User: How can a nanobody grip a patch of strands and loops where oily side chains mingle with acids and lysines? The target is a DUF4258 domain-containing protein from Gammaproteobacteria.

Target: MKKNNPQGTVVFTLSEYTARKIINDLAENHTDRIRWSKHIKERMLERGVTTGQVLALLKSKRSVFREGPYLEINGDWKFNIKGMAAGSIIELSVAIKNHNDNPTSILITVWVH

Starting nanobody: QVQLQESGGGLVQAGGSLRLSCAASGNIRSINSGGWYRQAPGKEREFVASIDSNGSTDYADSVKGRFTISRDNAKNTVYLQMNSLKPEDTAVYYCAVRPILYDTRPRGPIYWGQGTQVTVSS

The two are predicted to dock like this:
């Protein structure tokens, strides 16, 4: 269902299916459009998570959505995905900007289960 | 059942400054994220600034370097410091807050203020 928002435009909901397709494509073909926050870099060092593990999870077609996608105040769509990467179960918090037009992702944080 | 009260708007000369406040009350344990939108007459409401739960900020290109969003978690309040104001900043400014509620779900829906008028004269 479409809902009006304060931007004065109709905002189309981002599905789990579409969100996965976007992050799969970014991780496979457009890594220059993946932004790594200072926070996720700190958590990766602290928790022993490598760039390769994060990219493997982003590429996975079997990751599980733990939260979202949901719309944030700035118009980004945020979600958490979880899955196996190189023998560890990790969970990522991700934002997607411009999901309809040359999307970019912002990797927010990661934790190990 | 979260209520937002905006304040700090008014009439100011070009080049001047204003500070907007948005105080959240009601069924809110804390602010998850906050932001500001504005709407000038005859125009669509547009994004101005946001601050997320990690303190990361985002700004519209038109206000970068002039506006600063901040928050005071003890007061459940979001602020917008507007410097170097221009006539094109004239609009009704609306605050937005996504609360953390008192139940096991940390994230509520986005609530909106009623708006506060900012008028910048040359």
């Amino acid at each position: 269902m479409k809902k009006n928002n304060p931007q004065g435009t109709v905002v189309f909901t981002l599905s789990e299916y579409t969100a996965r397709k976007i992050i799969n494509d970014l991780a496979e073909n457009h890594t220059d459009r993946i932004r790594w926050s200072k926070h996720i870099k700190e958590r990766m060092l602290e928790r022993g998570v490598t760039t390769g593990q994060v990219l493997a999870l982003l590429k996975s077609k079997r990751s599980v959505f733990r939260e979202g996608p949901y719309l944030e105040i700035n118009g980004d769509w945020k979600f958490n995905i979880k899955g196996m990467a190189a023998g560890s179960i990790i969970e990522l918090s991700v934002a997607i900007k411009n999901h309809n037009d040359n999307p970019t992702s912002i990797l927010i944080t990661v934790w190990v289960h | 059942q979260v209520q937002l009260q905006e304040s700090g708007g008014g009439l100011v000369q070009a080049g001047g400054s204003l500070r907007l406040s948005c105080a959240a009350s009601g069924n809110i344990r804390s602010i998850n994220s906050g932001g500001w939108y504005r709407q000038a007459p005859g125009k669509e409401r547009e994004f101005v600034a946001s601050i997320d739960s990690n303190g990361s900020t985002d700004y519209a290109d038109s206000v970068k370097g002039r506006f600063t969003i901040s928050r005071d978690n003890a007061k459940n309040t979001v602020y917008l410091q507007m410097n170097s104001l221009k006539p094109e900043d004239t609009a009704v400014y609306y605050c937005a807050v996504r609360p953390i509620l008192y139940d096991t779900r940390p994230r509520g829906p986005i609530y909106w203020g009623q708006g506060t008028q900012v008028t910048v004269s040359s």

Model: It has to cover hydrophobic surface without stranding charges away from water. Every structure and binding effect here is a model's informed guess, not a measurement. Numbering is sequential along each chain, not by antibody convention.

Initially, the binder's Y37, S50, A96 and I110 gather around target I73. Binder S33 and R98 engage target E72, while binder D52, D58 and R107 pair with target K78, K97 and E67, respectively.

User: Each candidate alters the incumbent, the best design so far. How does G34E/G35S affect the thermodynamic favourability of binding?

Model: Predicted favourability drops sharply. Both CDR1 glycines graze target I73, and their replacements leave no reliable pose. There may be little room here, though neither swap is isolated.

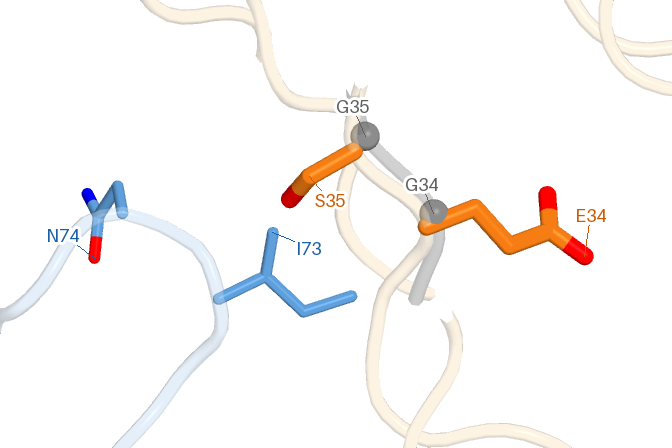
G34E/G35S overlaid on the earlier pose near I73 and N74, with old side chains gray, new ones orange and target residues blue. Each close-up shows one of several predicted models, with close polar atoms joined by dashes; the text follows the consensus of the predictions, so the two can differ.

User: Tell me if D52L/R98K compromises binding.

Model: Yes, in the prediction. Leucine in CDR2 forfeits the salt bridge to target K78. Lysine in CDR3 still pairs with target E72 but loses arginine's hydrogen bond to the target's L71 backbone. The pose shifts, also breaking binder D58's hydrogen bond to target N74.

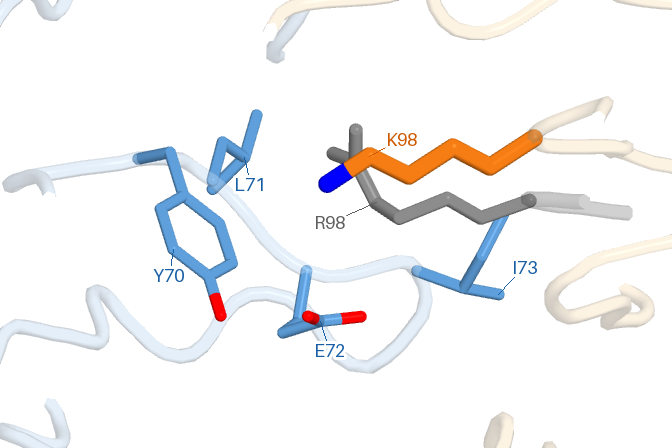
R98K beside target L71, E72 and I73.

User: True or false: N54K/R107I would boost affinity.

Model: False; predicted affinity falls. CDR2 position 54 goes from brushing target I108 to brushing H39. Isoleucine in CDR3 lies against target E67 and Y70 but cannot form arginine's salt bridge, and the pose moves. Either swap could be responsible.

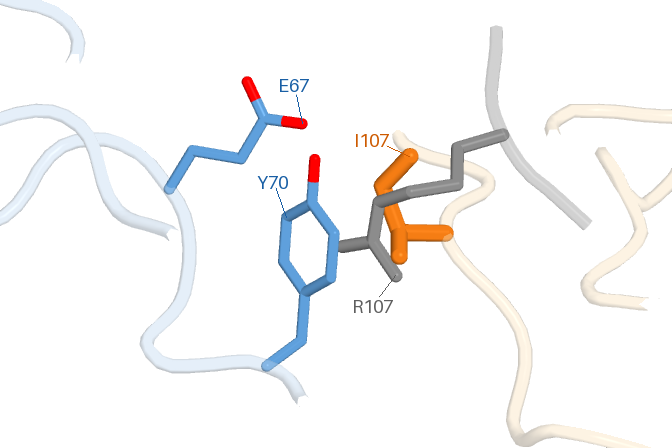
R107I beside target E67 and Y70.

User: Would G34R/R98N help or hurt?

Model: It is predicted to hurt. Arginine at 34 merely skims target I73, as glycine does. Short, neutral asparagine gives up both bonds to target E72 and L71, plausibly contributing to the altered pose.

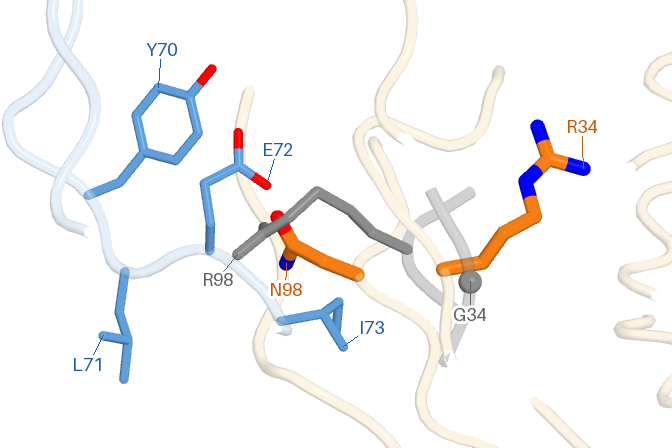
G34R/R98N near target L71, E72 and I73.

User: What does R107G alone do to favourability?

Model: Computed favourability hardly changes. Glycine loses the salt bridge to target E67 and most contact with Y70, so both seem dispensable. The starting design remains the incumbent.

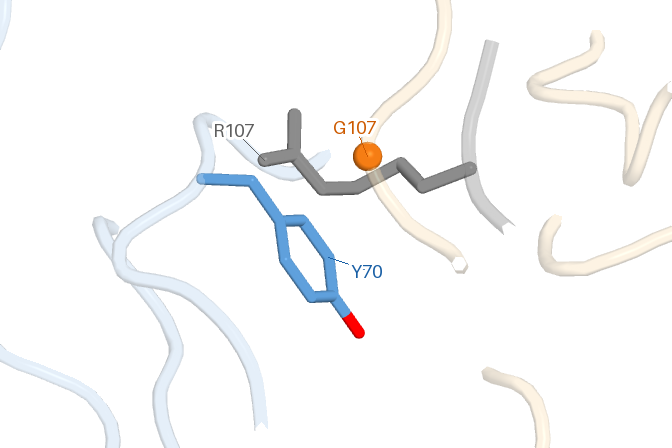
R107G near target Y70, with the old binder overlaid on the new pose.

User: Does V97L compromise binding?

Model: No, predicted binding is intact. Either CDR3 side chain only grazes target I73. Binder Y37 gains contact with target P6, but with no clear benefit the swap is dropped.

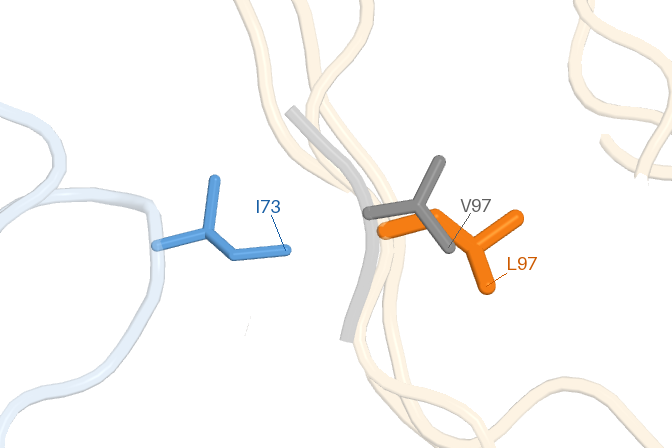
V97L near target I73.

User: True or false: S33G/V97L would raise affinity.

Model: False; modelled affinity declines. Glycine removes CDR1's hydrogen bond to target E72 and scarcely reaches I73. Since V97L alone is neutral, the missing side chain at 33 is the likely cause.

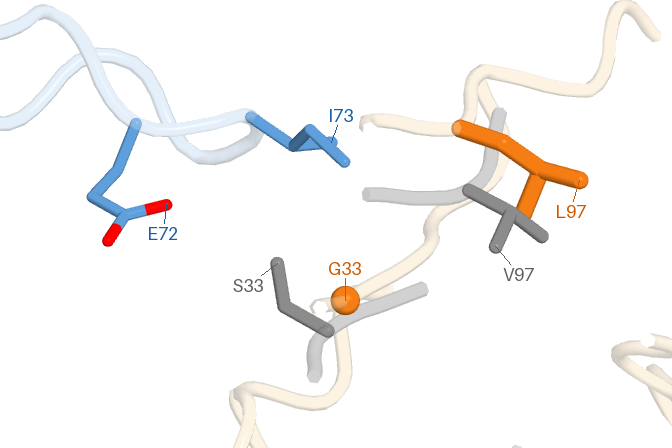
S33G/V97L near target E72 and I73.

User: Would N54Y help or hurt the interaction?

Model: Help, the model predicts. Asparagine barely reaches target I108, whereas tyrosine rests against S93, I108 and T109. Its broad ring probably covers strand surface that asparagine leaves open. This becomes the incumbent.

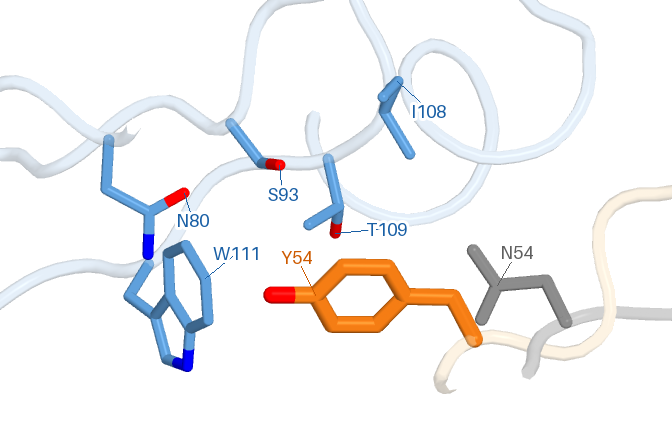
N54Y beside target S93, I108 and T109.

User: How does S56R/P106T affect favourability?

Model: It goes up in the prediction, and both swaps carry forward. Serine in CDR2 has no steady contact, while the longer arginine brushes target I106 and I108. Binder position 106, in CDR3, stays clear either way. These slim contacts don't really explain the gain.

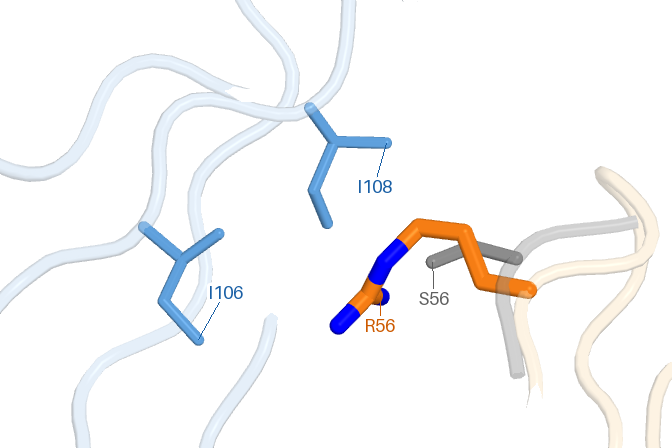
S56R near target I106 and I108.

User: Tell me whether S33V/D103E compromises binding.

Model: It doesn't; predicted binding strengthens, giving a new incumbent. Valine trades serine's hydrogen bond for packing against target E72 and I73, and binder R98 nestles against E72. Binder D52 loses its bridge to target K78, and S50 loosens from I73. Snug nonpolar contact may outweigh those losses, but D103E in CDR3, though never in steady contact, could contribute.

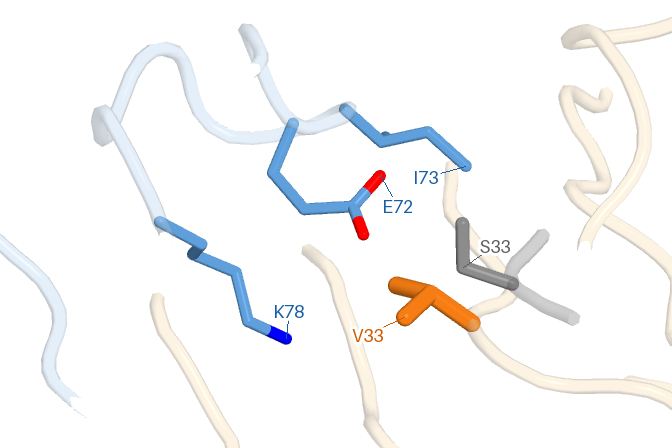
S33V near target E72, I73 and K78.

User: True or false: R29F/I100G would improve affinity.

Model: False; expected affinity goes down. Neither position, in CDR1 and CDR3, steadily meets the target before or after. Binder Y37 slips off target P6 while R107 settles against E67, but the contacts offer no clear explanation.

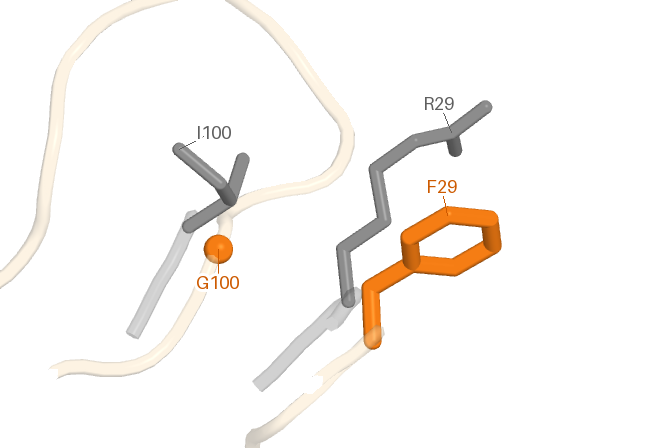
R29F/I100G, with no target residue close enough to draw.

User: Would P99V help or hurt?

Model: Neither, really, in the model. Proline and valine both stay off the target at this CDR3 position. Binder R107 gains packing on target E67, yet the incumbent stands.

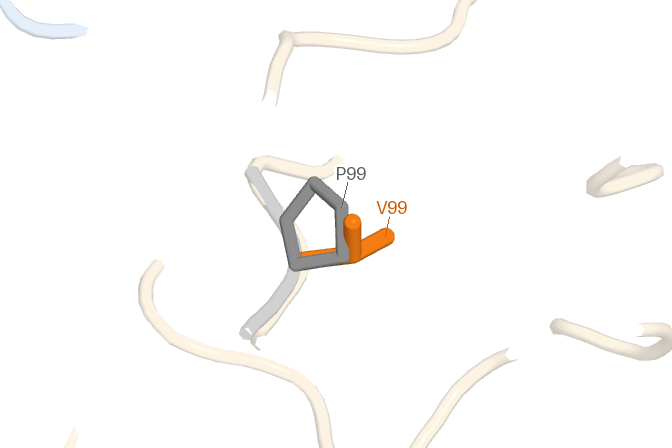
P99V, with no target residue nearby.

User: How does favourability respond to S30R/S53W?

Model: It is predicted to stay level. Despite their added bulk, these CDR1 and CDR2 side chains still find no lasting contact. Binder R45 picks up packing on target P6, to no evident advantage.

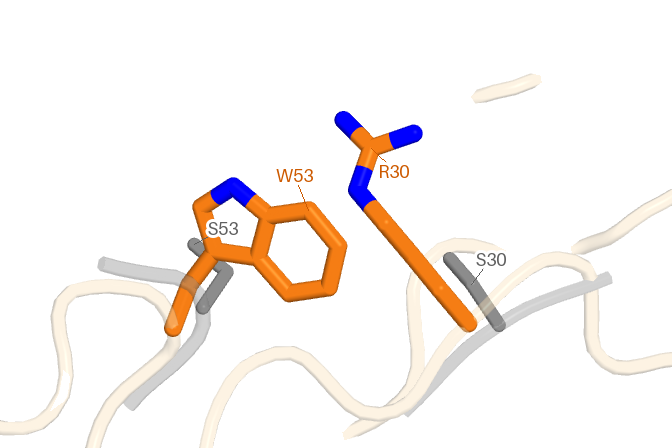
S30R/S53W, with no target residue in drawing range.

User: Does the reversion Y54N compromise binding?

Model: Yes, predicted binding weakens. In the incumbent, tyrosine spans target H39, I108 and T109; asparagine keeps only H39. This supports the idea that covering the strand matters, so tyrosine stays.

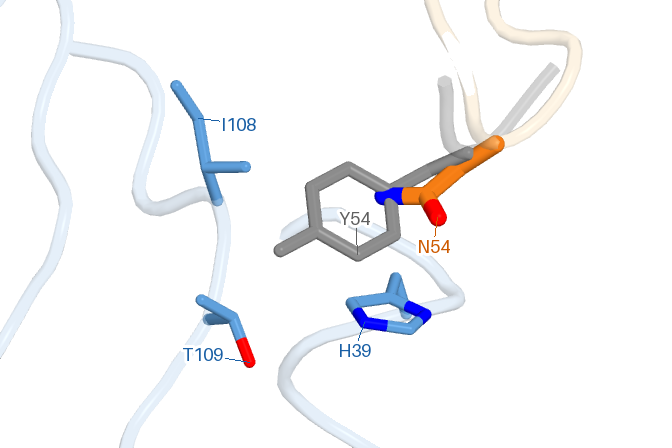
Y54N beside target H39, I108 and T109.

User: True or false: V33I/Y54L would boost affinity.

Model: False; computed affinity drops. Isoleucine keeps valine's contacts with target E72 and I73, but leucine, like asparagine, retains only H39. Binder W112 also leaves target P6. Losing the ring is a plausible cause, though V33I may share the blame.

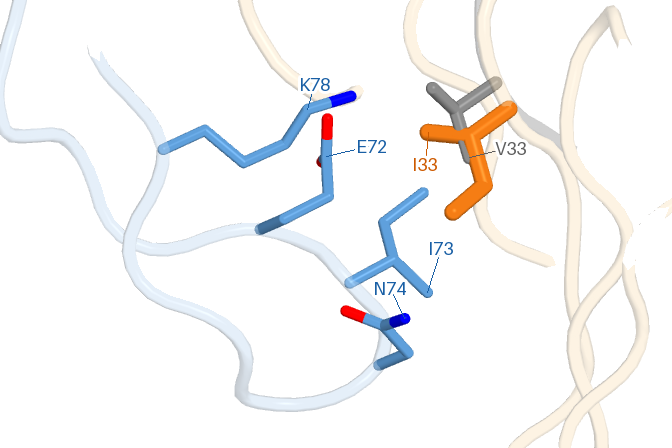
V33I near target E72, I73 and N74.

User: Would S30R by itself help or hurt?

Model: Neither, as predicted. Arginine finds no steady partner, just like serine, so the incumbent is kept.

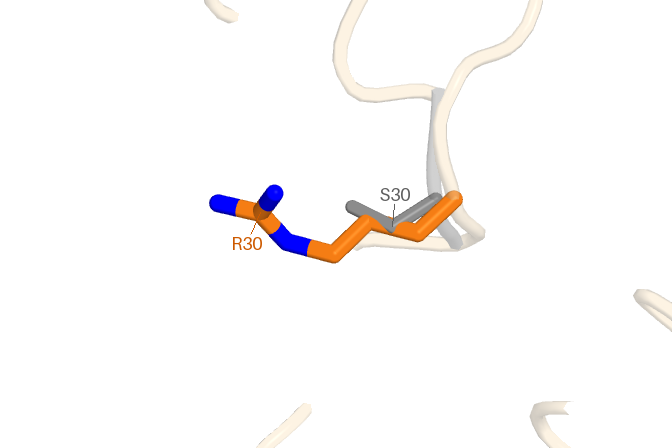
S30R, with no target residue close by.

User: What happens to favourability with S50E/R98Q?

Model: Predicted favourability plunges, and no trustworthy pose emerges. In the incumbent, R98 lies against target Y70, bonds to the L71 backbone and pairs with E72; neutral glutamine cannot supply that salt bridge. Glutamate at CDR2 position 50 could also force a charge against target I73, which serine just skims.

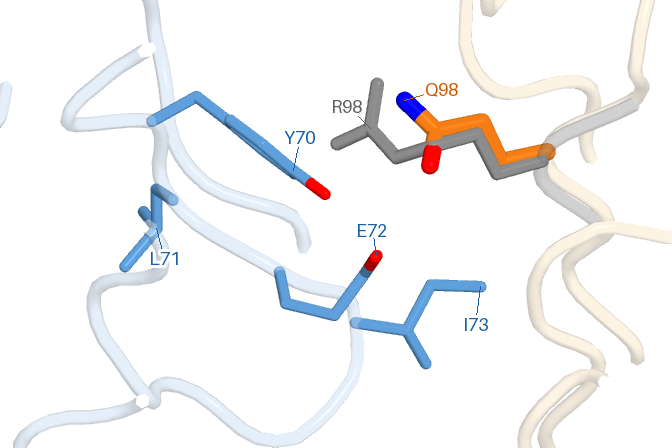
R98Q overlaid on the earlier pose near target Y70, L71 and E72.

User: Tell me if V33F/V97T compromises binding.

Model: Yes, severely, in the prediction. Phenylalanine extends valine's contacts from target E72 and I73 to N74, while threonine grazes I73 much as valine does. The ring may crowd the site, or polar threonine may unsettle the base of CDR3; the contacts don't decide it.

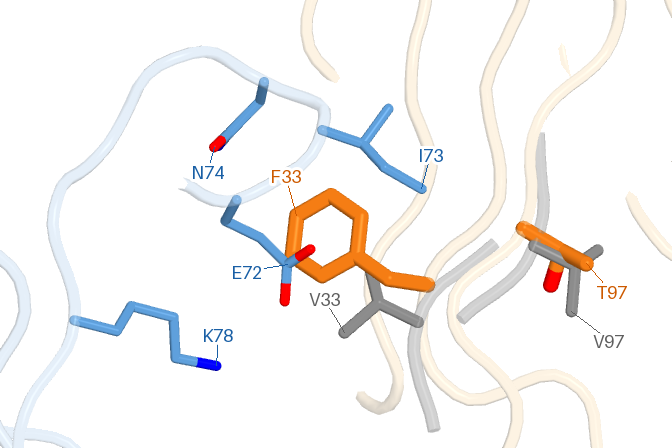
V33F/V97T near target E72, I73 and N74.

User: Which design comes out best, and what does this target want?

Model: The incumbent carrying S33V/N54Y/S56R/D103E/P106T, with a confidently modelled interface and far better predicted binding than the start.

Its sequence is: QVQLQESGGGLVQAGGSLRLSCAASGNIRSINVGGWYRQAPGKEREFVASIDSYGRTDYADSVKGRFTISRDNAKNTVYLQMNSLKPEDTAVYYCAVRPILYETRTRGPIYWGQGTQVTVSS

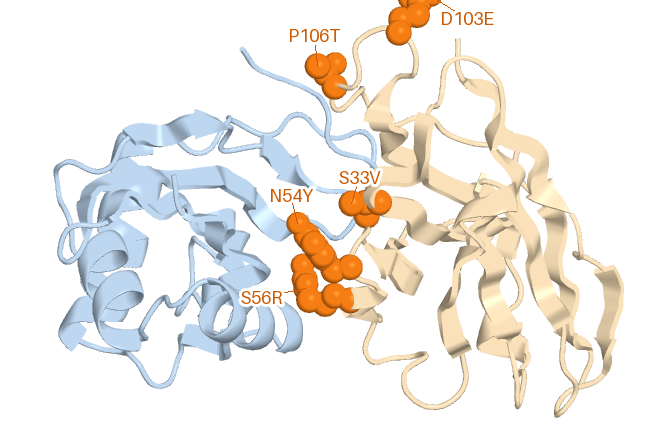
The final complex, with the target pale blue, the binder pale orange and side chains changed from the start as orange spheres.

The predictions favor a nonpolar cradle for target I73, built from binder V33, Y37, A96 and I110, with Y37 also hydrogen-bonding to its backbone. They favor arginine at binder 98 for target E72 and the L71 backbone, although every replacement comes with another swap. Best supported is tyrosine at binder 54, lying across target H39, I108 and T109.

Around these, binder F47 and D58 hold target N74, D58 pairs with K97, and W112 covers P6; none of these binder residues is varied. Binder R56 lies on target I106, though close to the like charge of K78. The salt bridges to target E67 and K78 look optional.

The predictions discourage glycine or a bulky ring at binder 33, enlarging the glycines at 34 and 35, an acid at 50, and giving up Y54 or R98, with the caveat that most of these warnings rest on paired swaps.